The target is a GNAT family acetyltransferase from Legionella.

Target sequence: MQSIRTNRLILRPLCHEDFAELCTLQADVAVMKYIGHGVRKADEVKATLDLCIAHQQQFGFGLYAVLHKETEEFIGRAGIIHLGLDPNAQEVEIAFAFKVAYWNQGYGYETAESLMDNWFNNPDHQQLIAVARMENKPCIKLLDKLGMKFSHFATYKDISNVGYFSIDRQSYLDKKF

Starting minibinder sequence: MEVSEEEFEKGFKELIKQQRERLEFLLMILEDEDEFSAESKANFAVKFLESMEDLIDEFLERFFGIRRRR

Backbone model:
Amino acid sequence: MQSIRTNRLILRPLCHEDFAELCTLQADVAVMKYIGHGVRKADEVKATLDLCIAHQQQFGFGLYAVLHKETEEFIGRAGIIHLGLDPNAQEVEIAFAFKVAYWNQGYGYETAESLMDNWFNNPDHQQLIAVARMENKPCIKLLDKLGMKFSHFATYKDISNVGYFSIDRQSYLDKKF
Amino acid sequence: MEVSEEEFEKGFKELIKQQRERLEFLLMILEDEDEFSAESKANFAVKFLESMEDLIDEFLERFFGIRRRR
């Protein structure tokens, strides 16, 4: 699993040394407002980080630390994973979370576009989904801008009124060209 | 009707609350002036309408034992 470089960012695979930064990120109420069941305690962060690293080892793709290229500051985490980090899930989702200080500066789009480019560069990769709470308008705007189409409402992990979004490889490639 | 009156009323209220939340989501999308294309807004609206049909089908089967062909 190789690092990805964008205009302003470096995406490098999550490692155990990211634990402290992930604790800070996932304890922020504003960051976690619409993610899962909200803010996470250190033991939850540790368990999830272990799952992320196992996912990388098993599948060769997963979550990245998102670093600002010039400052090397950790600004968020993002990547492509089997839905909910479940290795048996058929669906593969794009997921991201950024520190509040880096919102509304195009970093979300820059990150997600590079991940989708990397994902769909492999012809065996035919689809990508996203799962978002309906209340998360900024996320829904981003998914729409990326060309992901709203598919249906669902209940996901006991959270009702979640929206599923999807894009297939051909639709993504058509949008790029 | 295959369920108690209380179960029927609870199920109907839950259906209505769910659709109200989905309608608020749709309105949030439709009222956005700059971020969603007309095509995207139409897709959200169509998927909302499809979700209403799906919930109607679930309600008819669950409380009346009726399965519609769609």
């Amino acid at each position: 699993m190789q690092s990805i470089r964008t205009n302003r960012l470096i995406l490098r695979p999550l490692c155990h040394e990211d634990f402290a930064e992930l604790c800070t990120l996932q304890a922020d109420v504003a960051v976690m407002k619409y993610i899962g069941h909200g803010v996470r305690k250190a033991d939850e962060v540790k368990a999830t980080l272990d799952l992320c690293i196992a996912h990388q080892q098993q599948f060769g793709f997963g979550l990245y630390a998102v670093l600002h290229k010039e400052t090397e500051e950790f600004i968020g985490r993002a990547g492509i994973i089997h839905l909910g980090l479940d290795p048996n899930a058929q669906e593969v989702e794009i997921a991201f979370a950024f520190k509040v200080a880096y919102w509304n500066q195009g970093y979300g789009y820059e990150t997600a576009e590079s991940l989708m480019d990397n994902w769909f560069n492999n012809p065996d990769h035919q689809q990508l989904i996203a799962v978002a709470r309906m209340e998360n308008k900024p996320c829904i705007k981003l998914l729409d801008k990326l060309g992901m189409k709203f598919s249906h409402f669902a209940t996901y992990k006991d959270i009702s009124n979640v929206g599923y979004f999807s894009i297939d490889r051909q639709s993504y490639l058509d949008k790029k060209f | 009707m295959e369920v108690s009156e209380e179960e029927f009323e609870k199920g109907f209220k839950e259906l209505i609350k769910q659709q109200r939340e989905r309608l608020e989501f749709l309105l949030m999308i439709l009222e956005d002036e700059d971020e969603f294309s007309a095509e995207s807004k139409a897709n959200f609206a169509v998927k909302f309408l499809e979700s209403m049909e799906d919930l109607i089908d679930e309600f008819l089967e669950r409380f009346f034992g009726i399965r519609r062909r769609r």

Every structure and effect described here comes from computational prediction, not measurement.

## Trial 1: E21D, R22L, F48I

With E21D and R22L in the binder's first helix and F48I in its second, computed binding went down. D21 kept the hydrogen bond to target N161, but L22 lost the arginine's contacts with target M134 and N161. I48 packed against target F150 instead of F153, and binder N43 and S51 lost their contacts too. Any of these losses could have contributed.

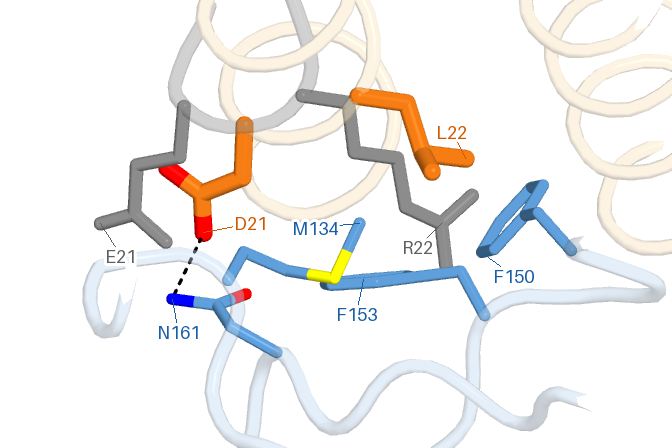
R22L and E21D with target M134, F150, F153 and N161; old side chains are gray, new ones orange and target residues blue. Dashes in these pictures mark polar contacts in a single prediction; the discussion ignores those that don't recur across predictions.

## Trial 2: F25R

F25R, in the first helix, reduced predicted binding. The phenylalanine had rested against target M134, I140 and F153, whereas arginine reached only M134 and E135. A charged side chain was probably a poor cover for that hydrophobic patch.

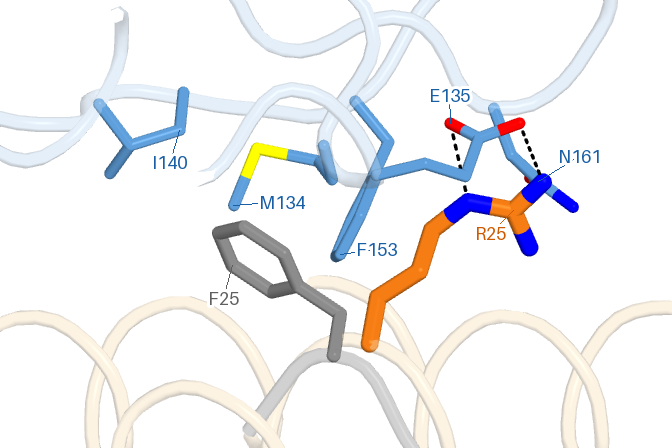
F25R with target M134, E135, I140, F153 and N161.

## Trial 3: R22H, I29S, D32Q

R22H and I29S in the first helix, plus D32Q in the following loop, were predicted to be very damaging. The binder could not be placed reliably. Binder I29 had only grazed the target, but D32 had formed salt bridges with target K137 and K141. Neutral glutamine cannot replace those, which may explain part of the drop.

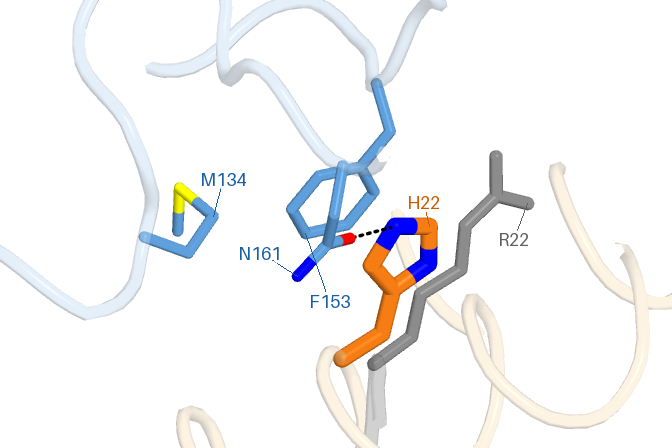
R22H with target M134, F153 and N161.

## Trial 4: E21N, M28Y, K47F

Predicted affinity decreased sharply with E21N, M28Y and K47F, spread across both helices. Binder E21 had hydrogen-bonded to target N161, M28 had touched target K137, and K47 had lain along target F150 and S151. The new rings may have fitted poorly, but the modelled complex was too uncertain to tell.

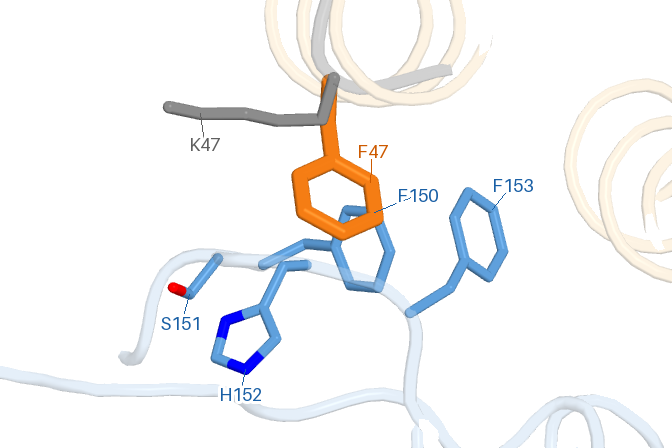
K47F, laid onto the earlier design's pose, with target F150, S151, H152 and F153.

## Trial 5: R22L

R22L alone left predicted binding essentially unchanged and was not kept. Leucine held on to target F153 while giving up M134 and the N161 hydrogen bond. Binder F48 gained contacts with target M134 and F150, perhaps compensating. This suggested that the loss in trial 1 involved E21D, F48I or the combination of mutations.

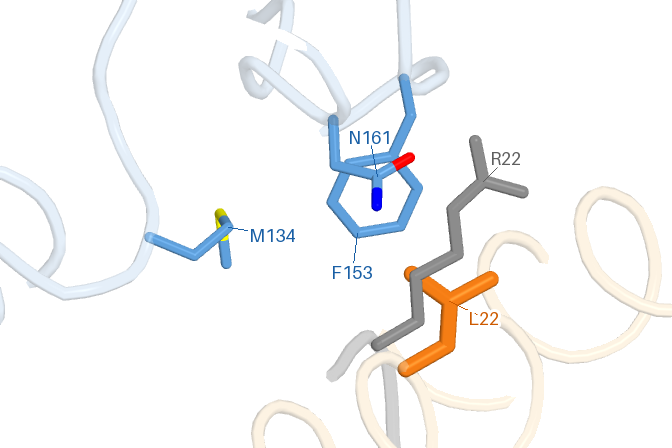
R22L with target M134, F153 and N161.

## Trial 6: N43I

Computed binding went down with N43I in the second helix. Asparagine had hydrogen-bonded to the backbone of target F150, in a strand, and isoleucine made only glancing contact there. A hydrocarbon side chain cannot satisfy a polar backbone group, the likely reason for the decrease.

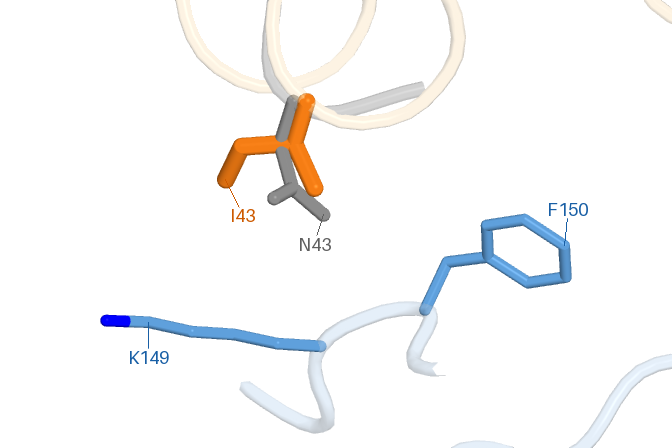
N43I with target K149 and F150.

## Trial 7: F36W, S40R, S51Y

F36W in the loop, with S40R and S51Y in the second helix, greatly reduced predicted binding. Binder F36 had nestled against target I140, K141 and D144, and S40 had hydrogen-bonded to that same aspartate. Neither replacement kept a consistent contact, and the binder sat differently, with position 51 leaving target F153 for K149 and the F150 backbone. All three side chains grew, so crowding was a plausible cause.

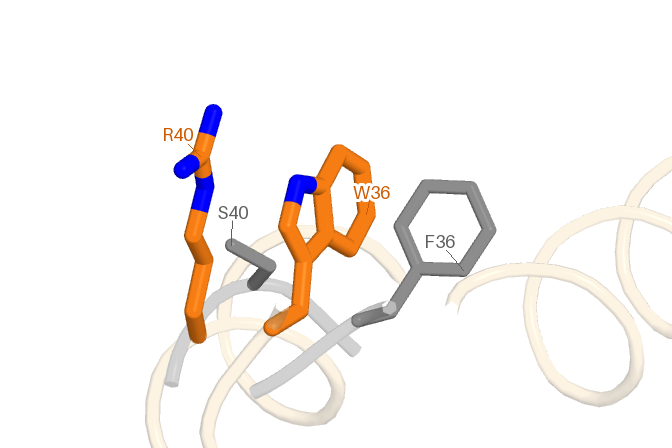
F36W and S40R, with the old binder laid onto the new pose and no target residue near enough to draw.

## Trial 8: R22F, F25M, F36Q

Combining R22F, F25M and F36Q sent computed binding far down. No dependable binding mode emerged. Binder F25 and F36 had both packed against target I140, so removing both rings may have undermined the hydrophobic interface, although R22F could also have contributed.

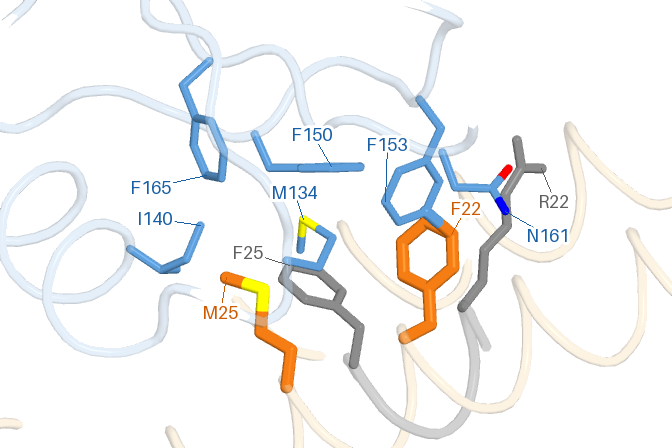
F25M and R22F with target M134, I140, F150, F153, N161 and F165.

## Trial 9: F25H, F36K, K47G

F25H, F36K and K47G together were expected to reduce affinity severely. The new contacts could not be read with confidence. Chemically, two hydrophobic contact residues became polar or charged, while glycine removed the side chain lying along target F150 and S151 and may have loosened the binder's second helix.

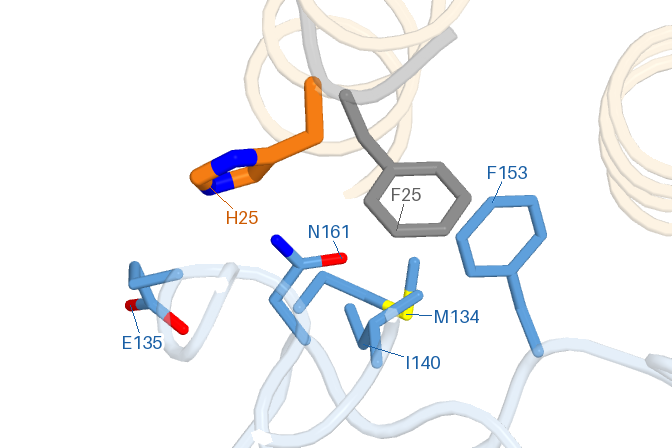
F25H with target M134, E135, I140, F153 and N161.

## Trial 10: F44R

The single mutation F44R, in the second helix, was predicted to be highly damaging. The ring had packed against target I140, F150 and F165, and with arginine there the binder had no convincing placement. Putting a charge into this nonpolar site probably disrupted a central anchor.

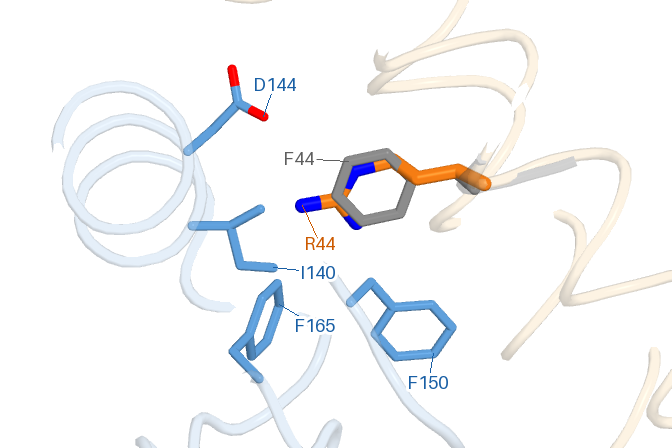
F44R, laid onto the earlier design's pose, with target I140, D144, F150 and F165.

## Trial 11: E21G, F25R, F36P

With E21G, F25R and F36P, predicted affinity decreased steeply. The binder's position became uncertain. The drop exceeded that of F25R alone, suggesting an added cost from losing binder E21's hydrogen bond, F36's packing or both. Glycine and proline may also have disturbed the backbone.

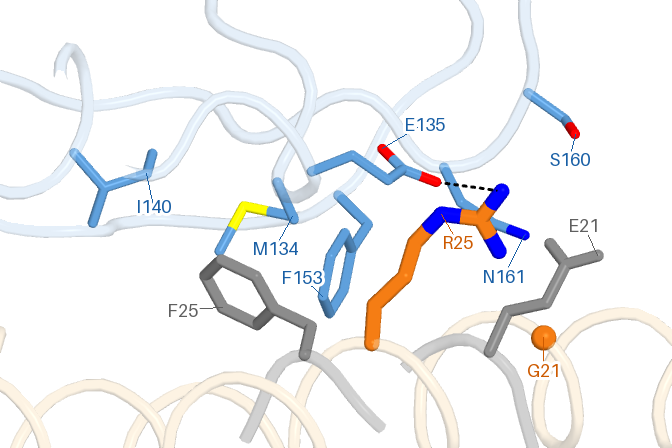
F25R and E21G with target M134, E135, I140, F153, S160 and N161.

## Trial 12: E35D, S40E, F44M

Predicted binding was reduced by E35D in the loop combined with S40E and F44M. The binder shifted: its D35 touched target K137 and made a backbone hydrogen bond to K141, while position 40 traded the hydrogen bond to target D144 for a salt bridge with K141. M44 lay against target D144 instead of I140, F150 and F165. The new polar contacts apparently did not repay the lost packing.

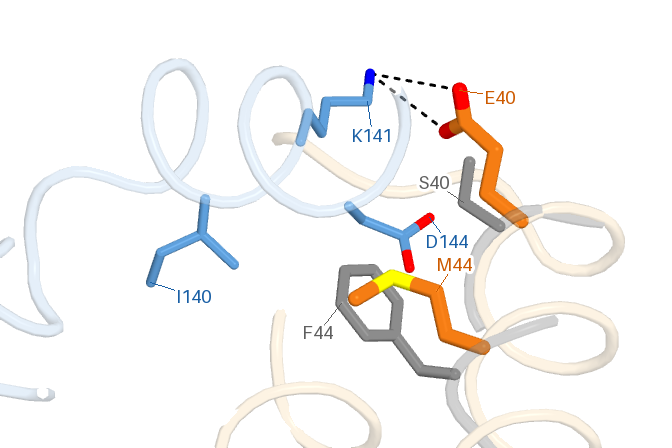
F44M and S40E, with the old binder laid onto the new pose, beside target I140, K141 and D144.

## Trial 13: R22Y, M28Y, F44L

R22Y, M28Y and F44L brought a large decrease in predicted affinity. Y22 and Y28 hydrogen-bonded to the target backbone at F150 and E135, respectively, but the binder had shifted, breaking its E21 hydrogen bond to target N161 and its D32 salt bridge to target K141. Like methionine, L44 ended up against target D144. This hinted that hydrophobicity alone was insufficient at position 44, though neither substitution was tested separately.

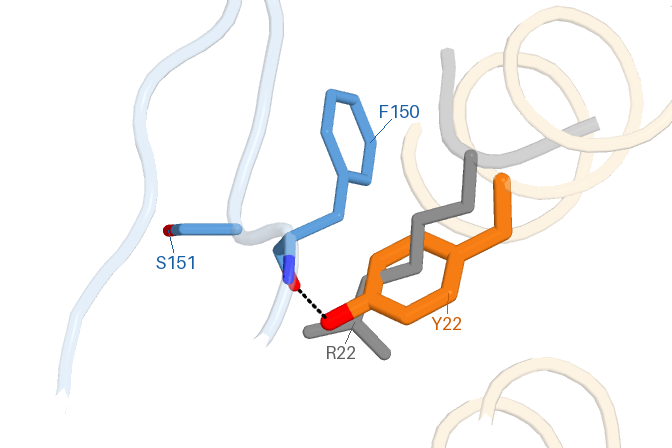
R22Y, with the old binder laid onto the new pose, beside target F150 and S151.

## Trial 14: E35D

E35D alone improved predicted binding, and this variant replaced the starting sequence as the best design so far. Glutamate had simply rested against target K141, whereas aspartate also formed a salt bridge, presumably because the shorter side chain positioned its charge better. Binder F48 gained contacts with target M134 and F150, but that had brought no net benefit in trial 5, making the salt bridge the likelier cause. In trial 12, the accompanying mutations had apparently masked this gain.

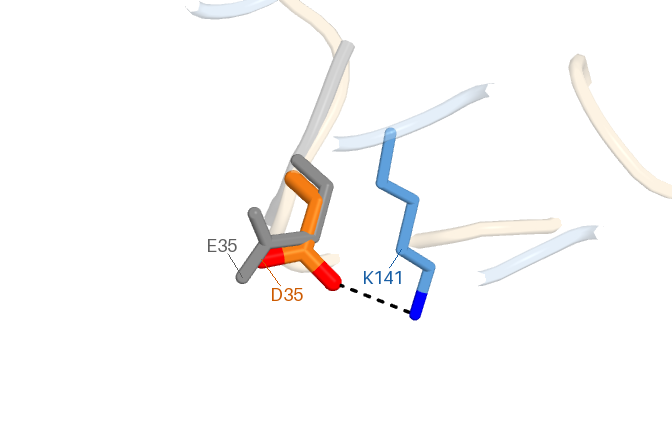
E35D with target K141.

## Trial 15: E21F, F25I, L27E

When E21F, F25I and L27E were added to the first helix of the E35D design, computed binding went up, and all three were carried forward. In the E35D design, binder E21 had only brushed target N161, whereas F21 packed against target M134, E135 and N161. Binder F25 had by then been packing only against target M134, a contact that isoleucine preserved. Position 27 had no consistent target contact before or after. The new ring's broader coverage could explain the gain, but no variant isolated it.

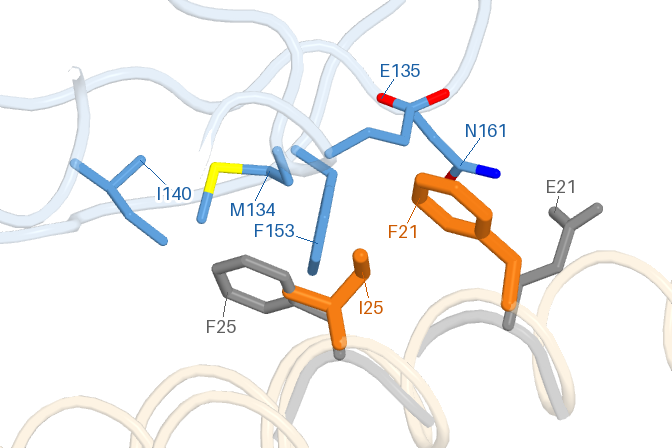
F25I and E21F with target M134, E135, I140, F153 and N161.

## Trial 16: Q18D, N43H, F44Y

Adding Q18D, N43H and F44Y to the best design so far was predicted to be advantageous, and all three were kept. Binder Q18, in the first helix, and N43 had been making only marginal contacts. D18 now hydrogen-bonded to target N161, while H43 packed against target K149 and hydrogen-bonded to the F150 backbone. Y44 preserved the aromatic packing against target F150 and F165. The gain plausibly came from adding polar contacts around an intact anchor, though each mutation's share was unresolved.

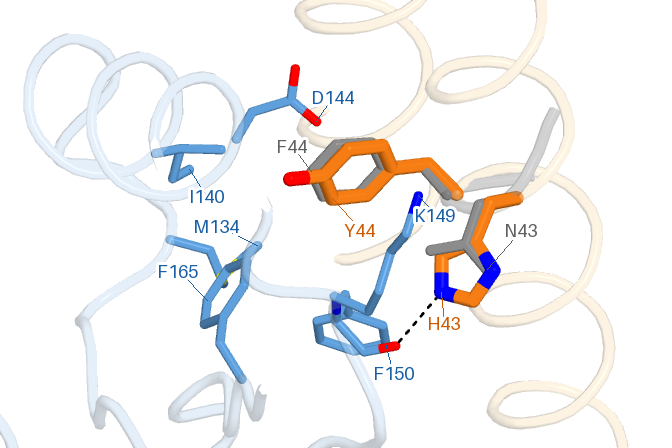
F44Y and N43H with target M134, I140, D144, K149, F150 and F165.

## What this target wants from a binder

The best design overall came from trial 16 and carried Q18D, E21F, F25I, L27E, E35D, N43H and F44Y. Its complex was modelled confidently, and its predicted binding was greatly improved over the start.

Final sequence: MEVSEEEFEKGFKELIKDQRFRLEILEMILEDEDDFSAESKAHYAVKFLESMEDLIDEFLERFFGIRRRR

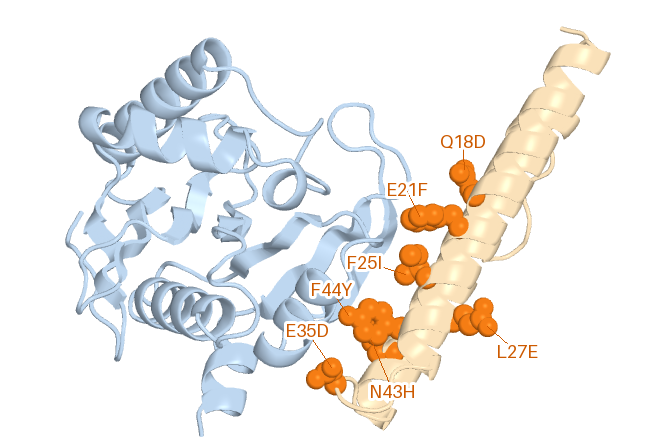
The whole final complex, with the target pale blue, the binder pale orange and side chains that differ from the start as orange spheres.

The predictions favor hydrophobic coverage of target M134, I140, F150, F153 and F165. That means phenylalanine or tyrosine at binder position 44 and a nonpolar residue, such as phenylalanine or isoleucine, at 25. Rings at binder positions 21, 36 and 48 completed this surface, although those positions were only changed alongside others. Binder position 22 tolerated either arginine or leucine against target F153.

Around that core, the predictions favor matched polar groups: aspartates at binder positions 32 and 35 facing the target's K137 and K141 pair, a small hydrogen-bonding residue at 40 for target D144, histidine or asparagine at 43 for the target F150 backbone, and a partner such as binder D18 for target N161.

They disfavor arginine at binder positions 25 and 44 and isoleucine at 43. Combinations that replaced binder F36, neutralized D32 or removed the ring at 44 also fared poorly, and new contacts did not make up for moving the binder out of its original pose.